# A minibinder on the face of a four-helix bundle

The binder covers a mostly helical surface where aromatic and aliphatic side chains form a hydrophobic patch with charged borders. This surface belongs to the target, a four-helix bundle protein from an Elusimicrobiota bacterium.

Target sequence: MRHEDLEIWKKGYVFALSIYKVTNGFPREETYGLTSQLRRAALSIPLNIAEGSVRSSTKDFLHFLNIAEGSLAESYTLIKMACDLGYLSAEKREDLLNQVRVLHHMLNAFEASIRRKSKL

Starting binder, 66 residues: DEDFEFDLEDLLQLAREEGFSFDQFFAMFIFFYLAQNGLSSLTDEEYAELRKEYREVFEKAQREAQ

Here is the predicted structure of the unmutated complex.
Amino acid sequence: MRHEDLEIWKKGYVFALSIYKVTNGFPREETYGLTSQLRRAALSIPLNIAEGSVRSSTKDFLHFLNIAEGSLAESYTLIKMACDLGYLSAEKREDLLNQVRVLHHMLNAFEASIRRKSKL
Amino acid sequence: DEDFEFDLEDLLQLAREEGFSFDQFFAMFIFFYLAQNGLSSLTDEEYAELRKEYREVFEKAQREAQ
């Protein structure tokens, strides 16, 4: 477990918290629909970072990071849908999508770093 | 400004709601533990001790939720 793992995990966890907070305002009709789907996608990000980081194999770690990236992409799509449906203000959408962009850059940089170290 | 304090009961509740395995719960717990204590790593012995202790905690919480 390394300091880089912790920094990316913290960003992922903060993003997931942001999703839980904004989805509290979603209509009750979405409880088992969009609310559940978005919360699951967002939570999957820090969960997979954590699970991959405790694995001993670099191949397994990269696999979990790839799952986290897929969940980030899903979150992006669901955030846009929530805004199009009128559940999110443009301000909250912008904040969440900015967090998505930051996480995307961090995950890509982290994966590249892991691949370089495994060549050594 | 202290709203991100770790709460074990909240993590256990999240694990129930989302259907975490013990390994998933414990991976998240370790990251909270490190962040809260200002640590960057654990020794293998420290990790094993925490894993043994929190397996009992997790299993007890799962039984009580039924």
């Amino acid at each position: 477990m390394r300091h880089e793992d912790l920094e990316i995990w913290k960003k992922g966890y903060v993003f997931a918290l942001s999703i839980y907070k904004v989805t509290n305002g979603f209509p009750r009709e979405e409880t088992y629909g969009l609310t559940s789907q978005l919360r699951r996608a967002a939570l999957s990000i820090p969960l997979n970072i954590a699970e991959g980081s405790v694995r001993s194999s670099t191949k397994d770690f990269l696999h979990f990071l790839n799952i986290a990236e897929g969940s980030l992409a899903e979150s992006y799509t669901l955030i846009k849908m929530a805004c199009d449906l009128g559940y999110l203000s443009a301000e909250k959408r912008e904040d969440l999508l900015n967090q998505v962009r930051v996480l995307h850059h961090m995950l890509n940089a982290f994966e590249a770093s892991i691949r370089r170290k495994s060549k050594l | 400004d202290e709203d991100f304090e770790f709460d074990l009961e909240d993590l256990l509740q999240l694990a129930r709601e989302e259907g975490f395995s013990f390994d998933q719960f414990f991976a998240m717990f370790i990251f909270f533990y490190l962040a809260q204590n200002g640590l960057s790593s654990l020794t293998d012995e420290e990790y094993a001790e925490l894993r043994k202790e929190y397996r009992e905690v997790f299993e007890k919480a799962q039984r009580e939720a039924q």

The binder's first helix lies against target Tyr20 and Leu43, while its second crosses target Trp9, Pro46, Leu47 and Ala50. All structures and binding effects here come from computation, not measurement. Each variant is built on, and compared with, the best design so far, called the reference.

## Along the two contact helices

What is the predicted consequence of F31M for target engagement? Probably stronger engagement. Binder Met31 keeps phenylalanine's contacts with target Asp5, Leu6, Trp9, Ala50 and Ser53, although the binder lets go of target Met1. A flexible chain may fit here more easily than a rigid ring. This variant becomes the reference.

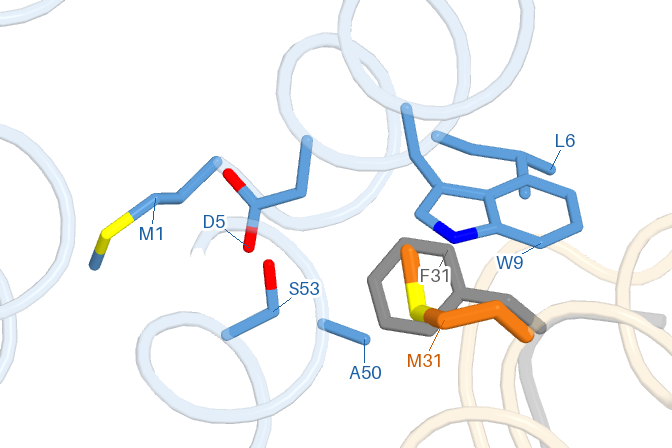
F31M near target Leu6, Trp9 and Ala50, with the old side chain gray, the new one orange and target residues blue. Each close-up shows one of several predicted models, with close polar atoms joined by dashes; the discussion ignores those that don't recur across predictions.

In which direction do D10T and E18Q together push binding? Upward, by prediction. Binder Thr10 grazes target Tyr13, where aspartate had no steady contact. Binder Gln18 stays against target Leu43 and hydrogen-bonds to Tyr20, as glutamate does in the starting design but not in the reference. Binder Leu14 and Met28 also gain packing. Neither mutation can be credited alone, and both are carried forward.

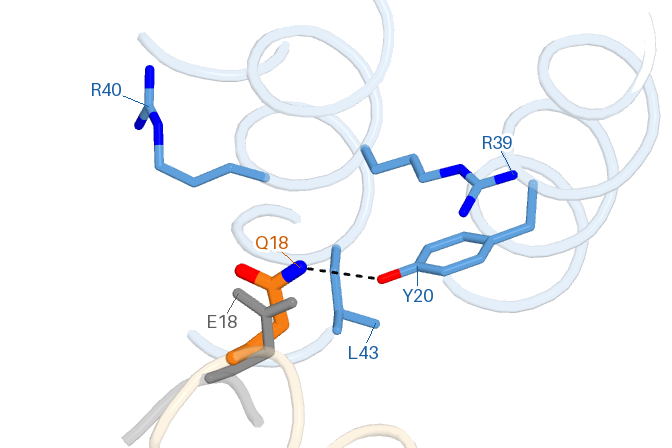
E18Q with target Tyr20, Arg39, Arg40 and Leu43.

What would you expect if Q24R were applied to the binder? Expect much weaker binding. Arginine keeps glutamine's contact with target Leu47 and forms a salt bridge with Glu51, but binder Gln18 loses its hydrogen bond, and binder Leu14 and Met28 lose some packing. The charge pair seems to come at the expense of the wider fit.

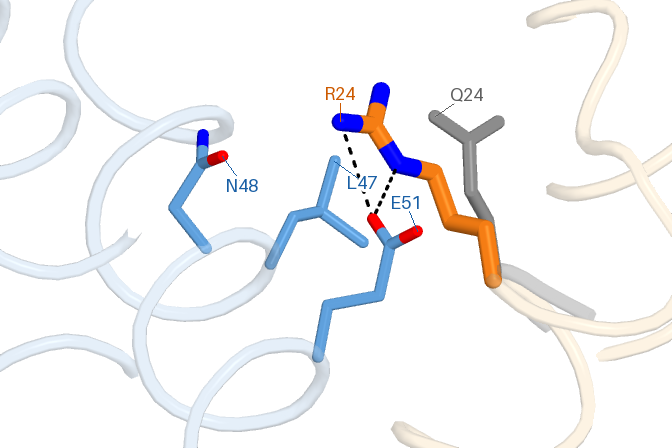
Q24R with target Leu47, Asn48 and Glu51.

## Around target Trp9 and Tyr13

Would the A35M variant be preferred over the reference? No; neither is predicted to bind better. Alanine only brushes target Leu6 and Lys10, whereas methionine rests against both and against Trp9. The extra contact brings no clear benefit, so alanine stays.

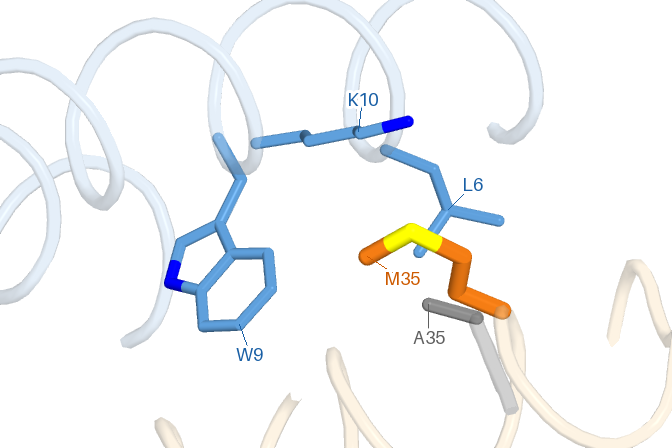
A35M beside target Leu6, Trp9 and Lys10.

Does M28V tend to improve or spoil binding? It is predicted to spoil it badly. Binder Met28 nestles among target Trp9, Tyr13, Pro46, Leu47 and Ala50, but with valine the binder cannot be placed reliably. A short, branched side chain plausibly fails to fill this site.

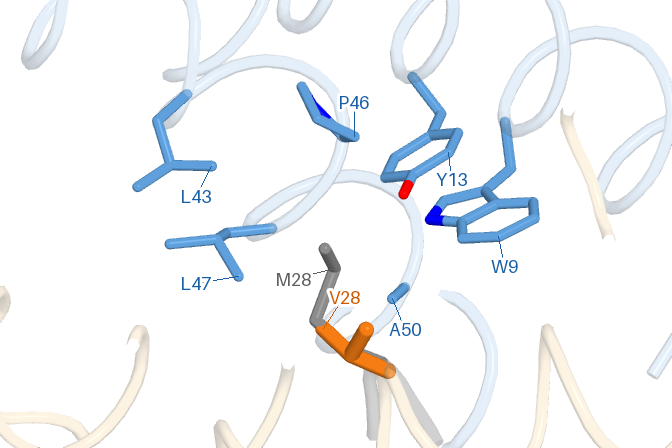
M28V among target Trp9, Tyr13, Pro46 and Leu47.

What does L14Q do to predicted engagement? It probably weakens it greatly. Binder Leu14 lies against target Tyr13, Tyr20 and Leu43, and the glutamine variant yields no trustworthy bound arrangement. A polar amide is presumably a poor match for these rings and hydrocarbon chains.

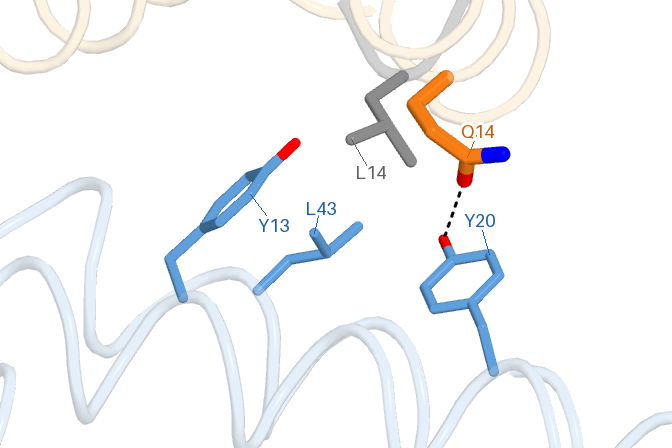
L14Q with target Tyr13, Tyr20 and Leu43.

Which way does F32L move binding? Nowhere much; predicted binding stays put. Binder Phe32 contacts target Trp9 and Tyr13, while leucine only skims Trp9. Binder Phe4 meanwhile reaches target Val14, which may compensate. The reference keeps phenylalanine.

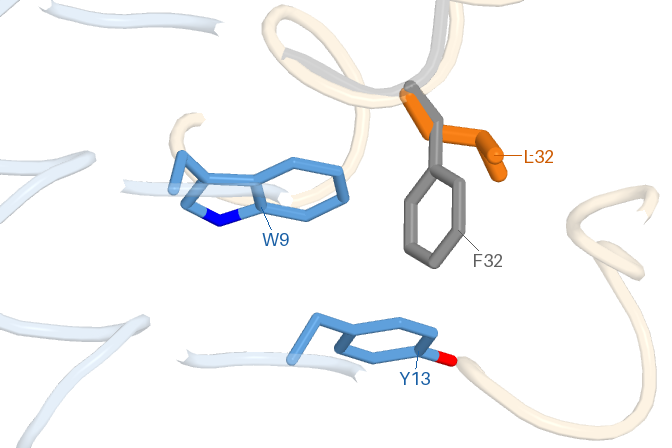
F32L beside target Trp9 and Tyr13.

What would you expect from L14F combined with M28Q? Expect far weaker binding. Binder Phe14 keeps leucine's partners and adds target Leu17. Binder Gln28 hydrogen-bonds to target Trp9 and still meets Pro46 and Leu47, but lacks methionine's packing against Trp9, Tyr13 and Ala50. Burying an amide could be the cost, though the larger ring may also contribute. Neither mutation is kept.

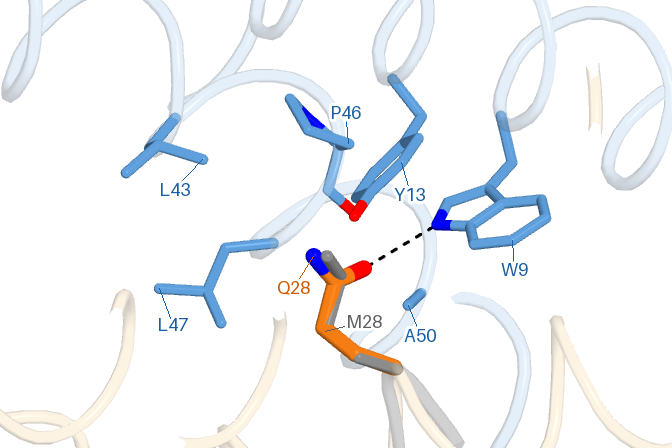
M28Q among target Trp9, Tyr13, Pro46 and Ala50.

## The rim and the center of the patch

Would A27S be preferred for engaging the target? No; it is modelled as about equal to the reference. Serine retains alanine's contacts with target Ala50 and Glu51 and gives up Val54. Another small side chain appears tolerable, but alanine remains.

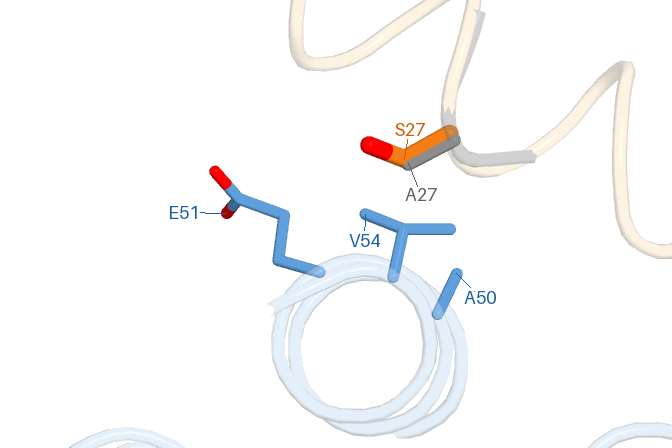
A27S with target Ala50, Glu51 and Val54.

Do I30L and S40W together tend to help or harm binding? They tend to harm it, in the prediction. Binder Leu30, like isoleucine, hardly reaches target Val54. In the binder's loop, Trp40 leans on target Arg2, which serine only brushes. These contacts do not explain the loss or single out either mutation, and both are dropped.

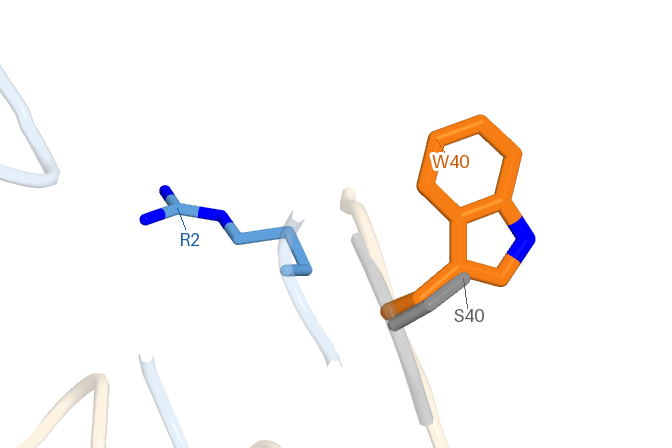
S40W beside target Arg2.

What consequence would you predict for F4W? Probably no change in computed engagement. Both rings, in a binder loop, cover target Trp9 and Lys10, but tryptophan trades Tyr13 for Val14. The exchange looks even, and binder Phe4 stays.

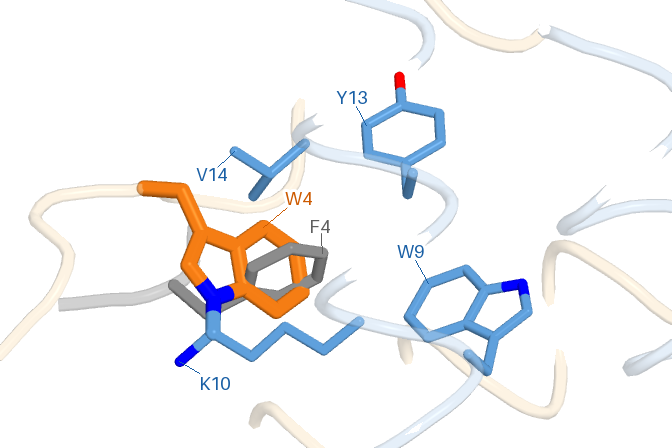
F4W with target Trp9, Lys10, Tyr13 and Val14.

In which direction does M28F push binding? Downward, as modelled. The ring keeps most of methionine's partners, gaining target Leu43 and losing Ala50, while binder Leu14 parts from target Tyr13. Hydrophobicity alone seems insufficient at this site, which may need methionine's length and flexibility too. The reference stands.

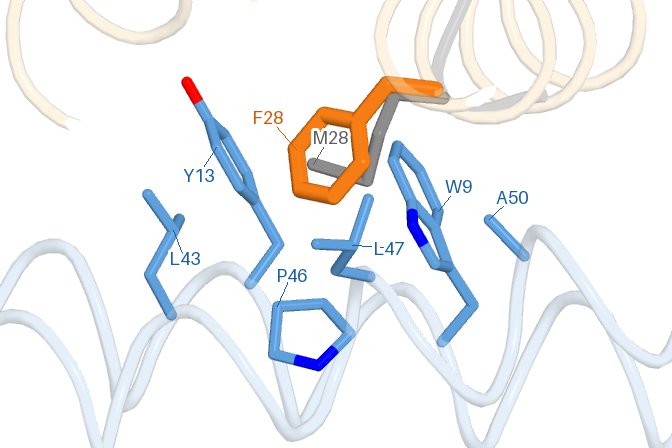
M28F among target Trp9, Leu43, Leu47 and Ala50.

What would you expect if S40Q were introduced? Expect roughly unchanged binding. Serine's glancing contact with target Arg2 becomes a hydrogen bond involving the backbone. Such a bond at the rim may gain little over bonding to water, and the mutation is not adopted.

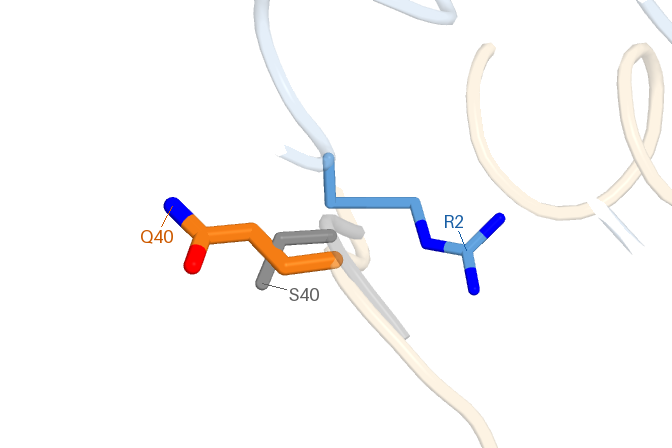
S40Q beside target Arg2.

## The charged borders

Would a variant with Q24R and A48E be preferred? No, the reference is predicted to bind far better. Binder Arg24 again pairs with target Glu51, while binder Leu14 loses target Tyr13 and binder Phe20 loses target Leu43. Position 48, on the binder's third helix, has no steady target contact before or after. Given its earlier result alone, Q24R could account for the decline.

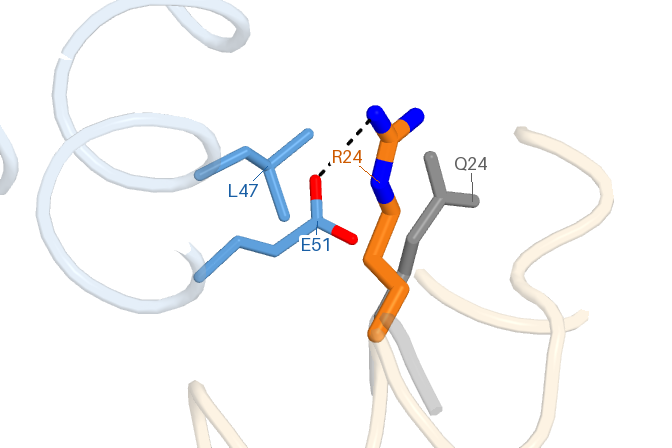
Q24R with target Leu47 and Glu51.

Does L34R tend to improve or spoil binding? It is predicted to improve it. Binder Arg34 preserves leucine's packing against target Leu6, and adds a salt bridge to target Asp5 and a hydrogen bond to the backbone of target Arg2. Binder Phe4 also gains target Val14. Arginine's hydrocarbon stem and charged tip apparently suit this mixed surface, and the variant becomes the reference.

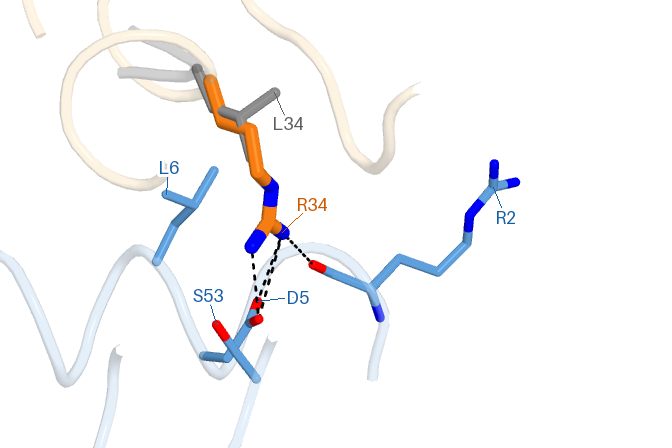
L34R with target Arg2, Asp5, Leu6 and Ser53.

What is the predicted effect of S40D on engagement? Probably little or none. Binder Ser40 now rests on target Arg2, whereas aspartate makes only faint contact with target Met1, Arg2 and His3. No salt bridge appears despite the opposite charges, and serine stays.

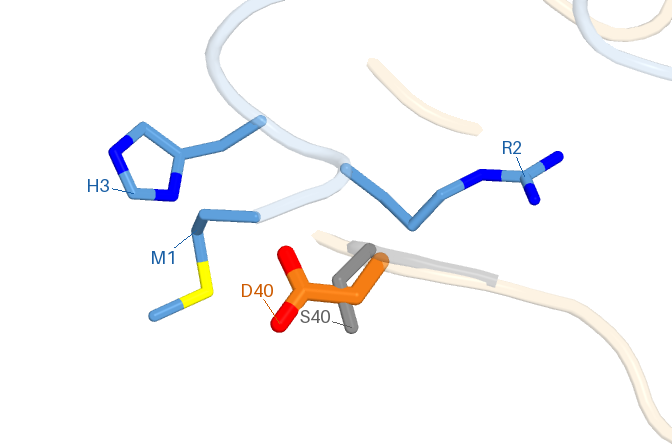
S40D near target Met1, Arg2 and His3.

Which way does Q24R push binding when the reference carries L34R? Downward, by prediction. Arginine keeps the contact with target Leu47 and adds the Glu51 salt bridge, but binder Leu14 leaves target Tyr13 and Tyr20, and binder Gln18 loses its hydrogen bond. The first helix again seems to be unsettled, so glutamine is retained.

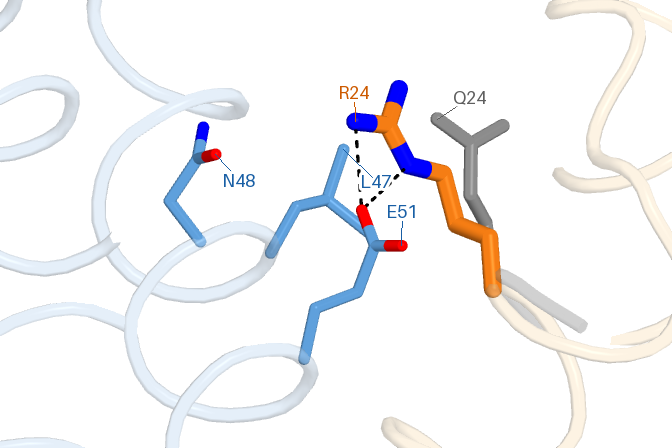
Q24R beside target Leu47, Asn48 and Glu51.

## The whole interface

The best design carries D10T, E18Q, F31M and L34R. It is predicted to bind far better than the starting design, with a confidently modelled interface.

Final sequence: DEDFEFDLETLLQLAREQGFSFDQFFAMFIMFYRAQNGLSSLTDEEYAELRKEYREVFEKAQREAQ

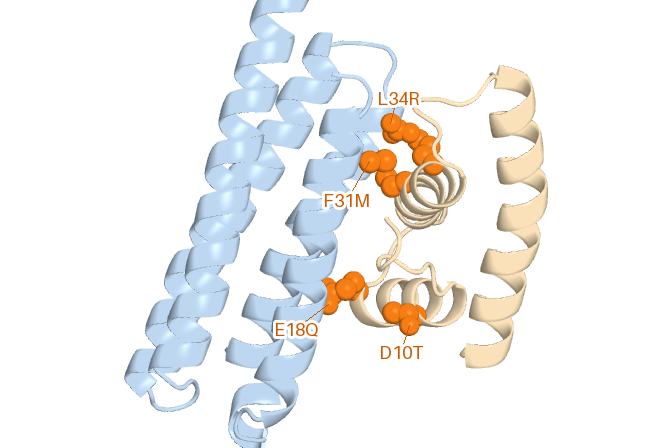
The final complex, with the target pale blue, the binder pale orange and side chains that differ from the start as orange spheres.

The predictions favor a hydrophobic core with flexible side chains: binder Met28 between target Trp9 and Leu47, binder Met31 by target Leu6 and Ala50, and binder Leu14 against target Tyr13, Tyr20 and Leu43. At the edges, they favor binder Arg34 facing target Asp5, and binder Gln18 bonded to target Tyr20, though Gln18 is supported only in combination with binder Thr10. The single mutations tried at binder positions 4, 27, 32, 35 and 40 make little difference.

In the binder, the predictions argue against valine or phenylalanine at 28, glutamine at 14, arginine at 24, and the pairs L14F with M28Q and I30L with S40W. A new salt bridge appears worthwhile only when the rest of the interface stays in place.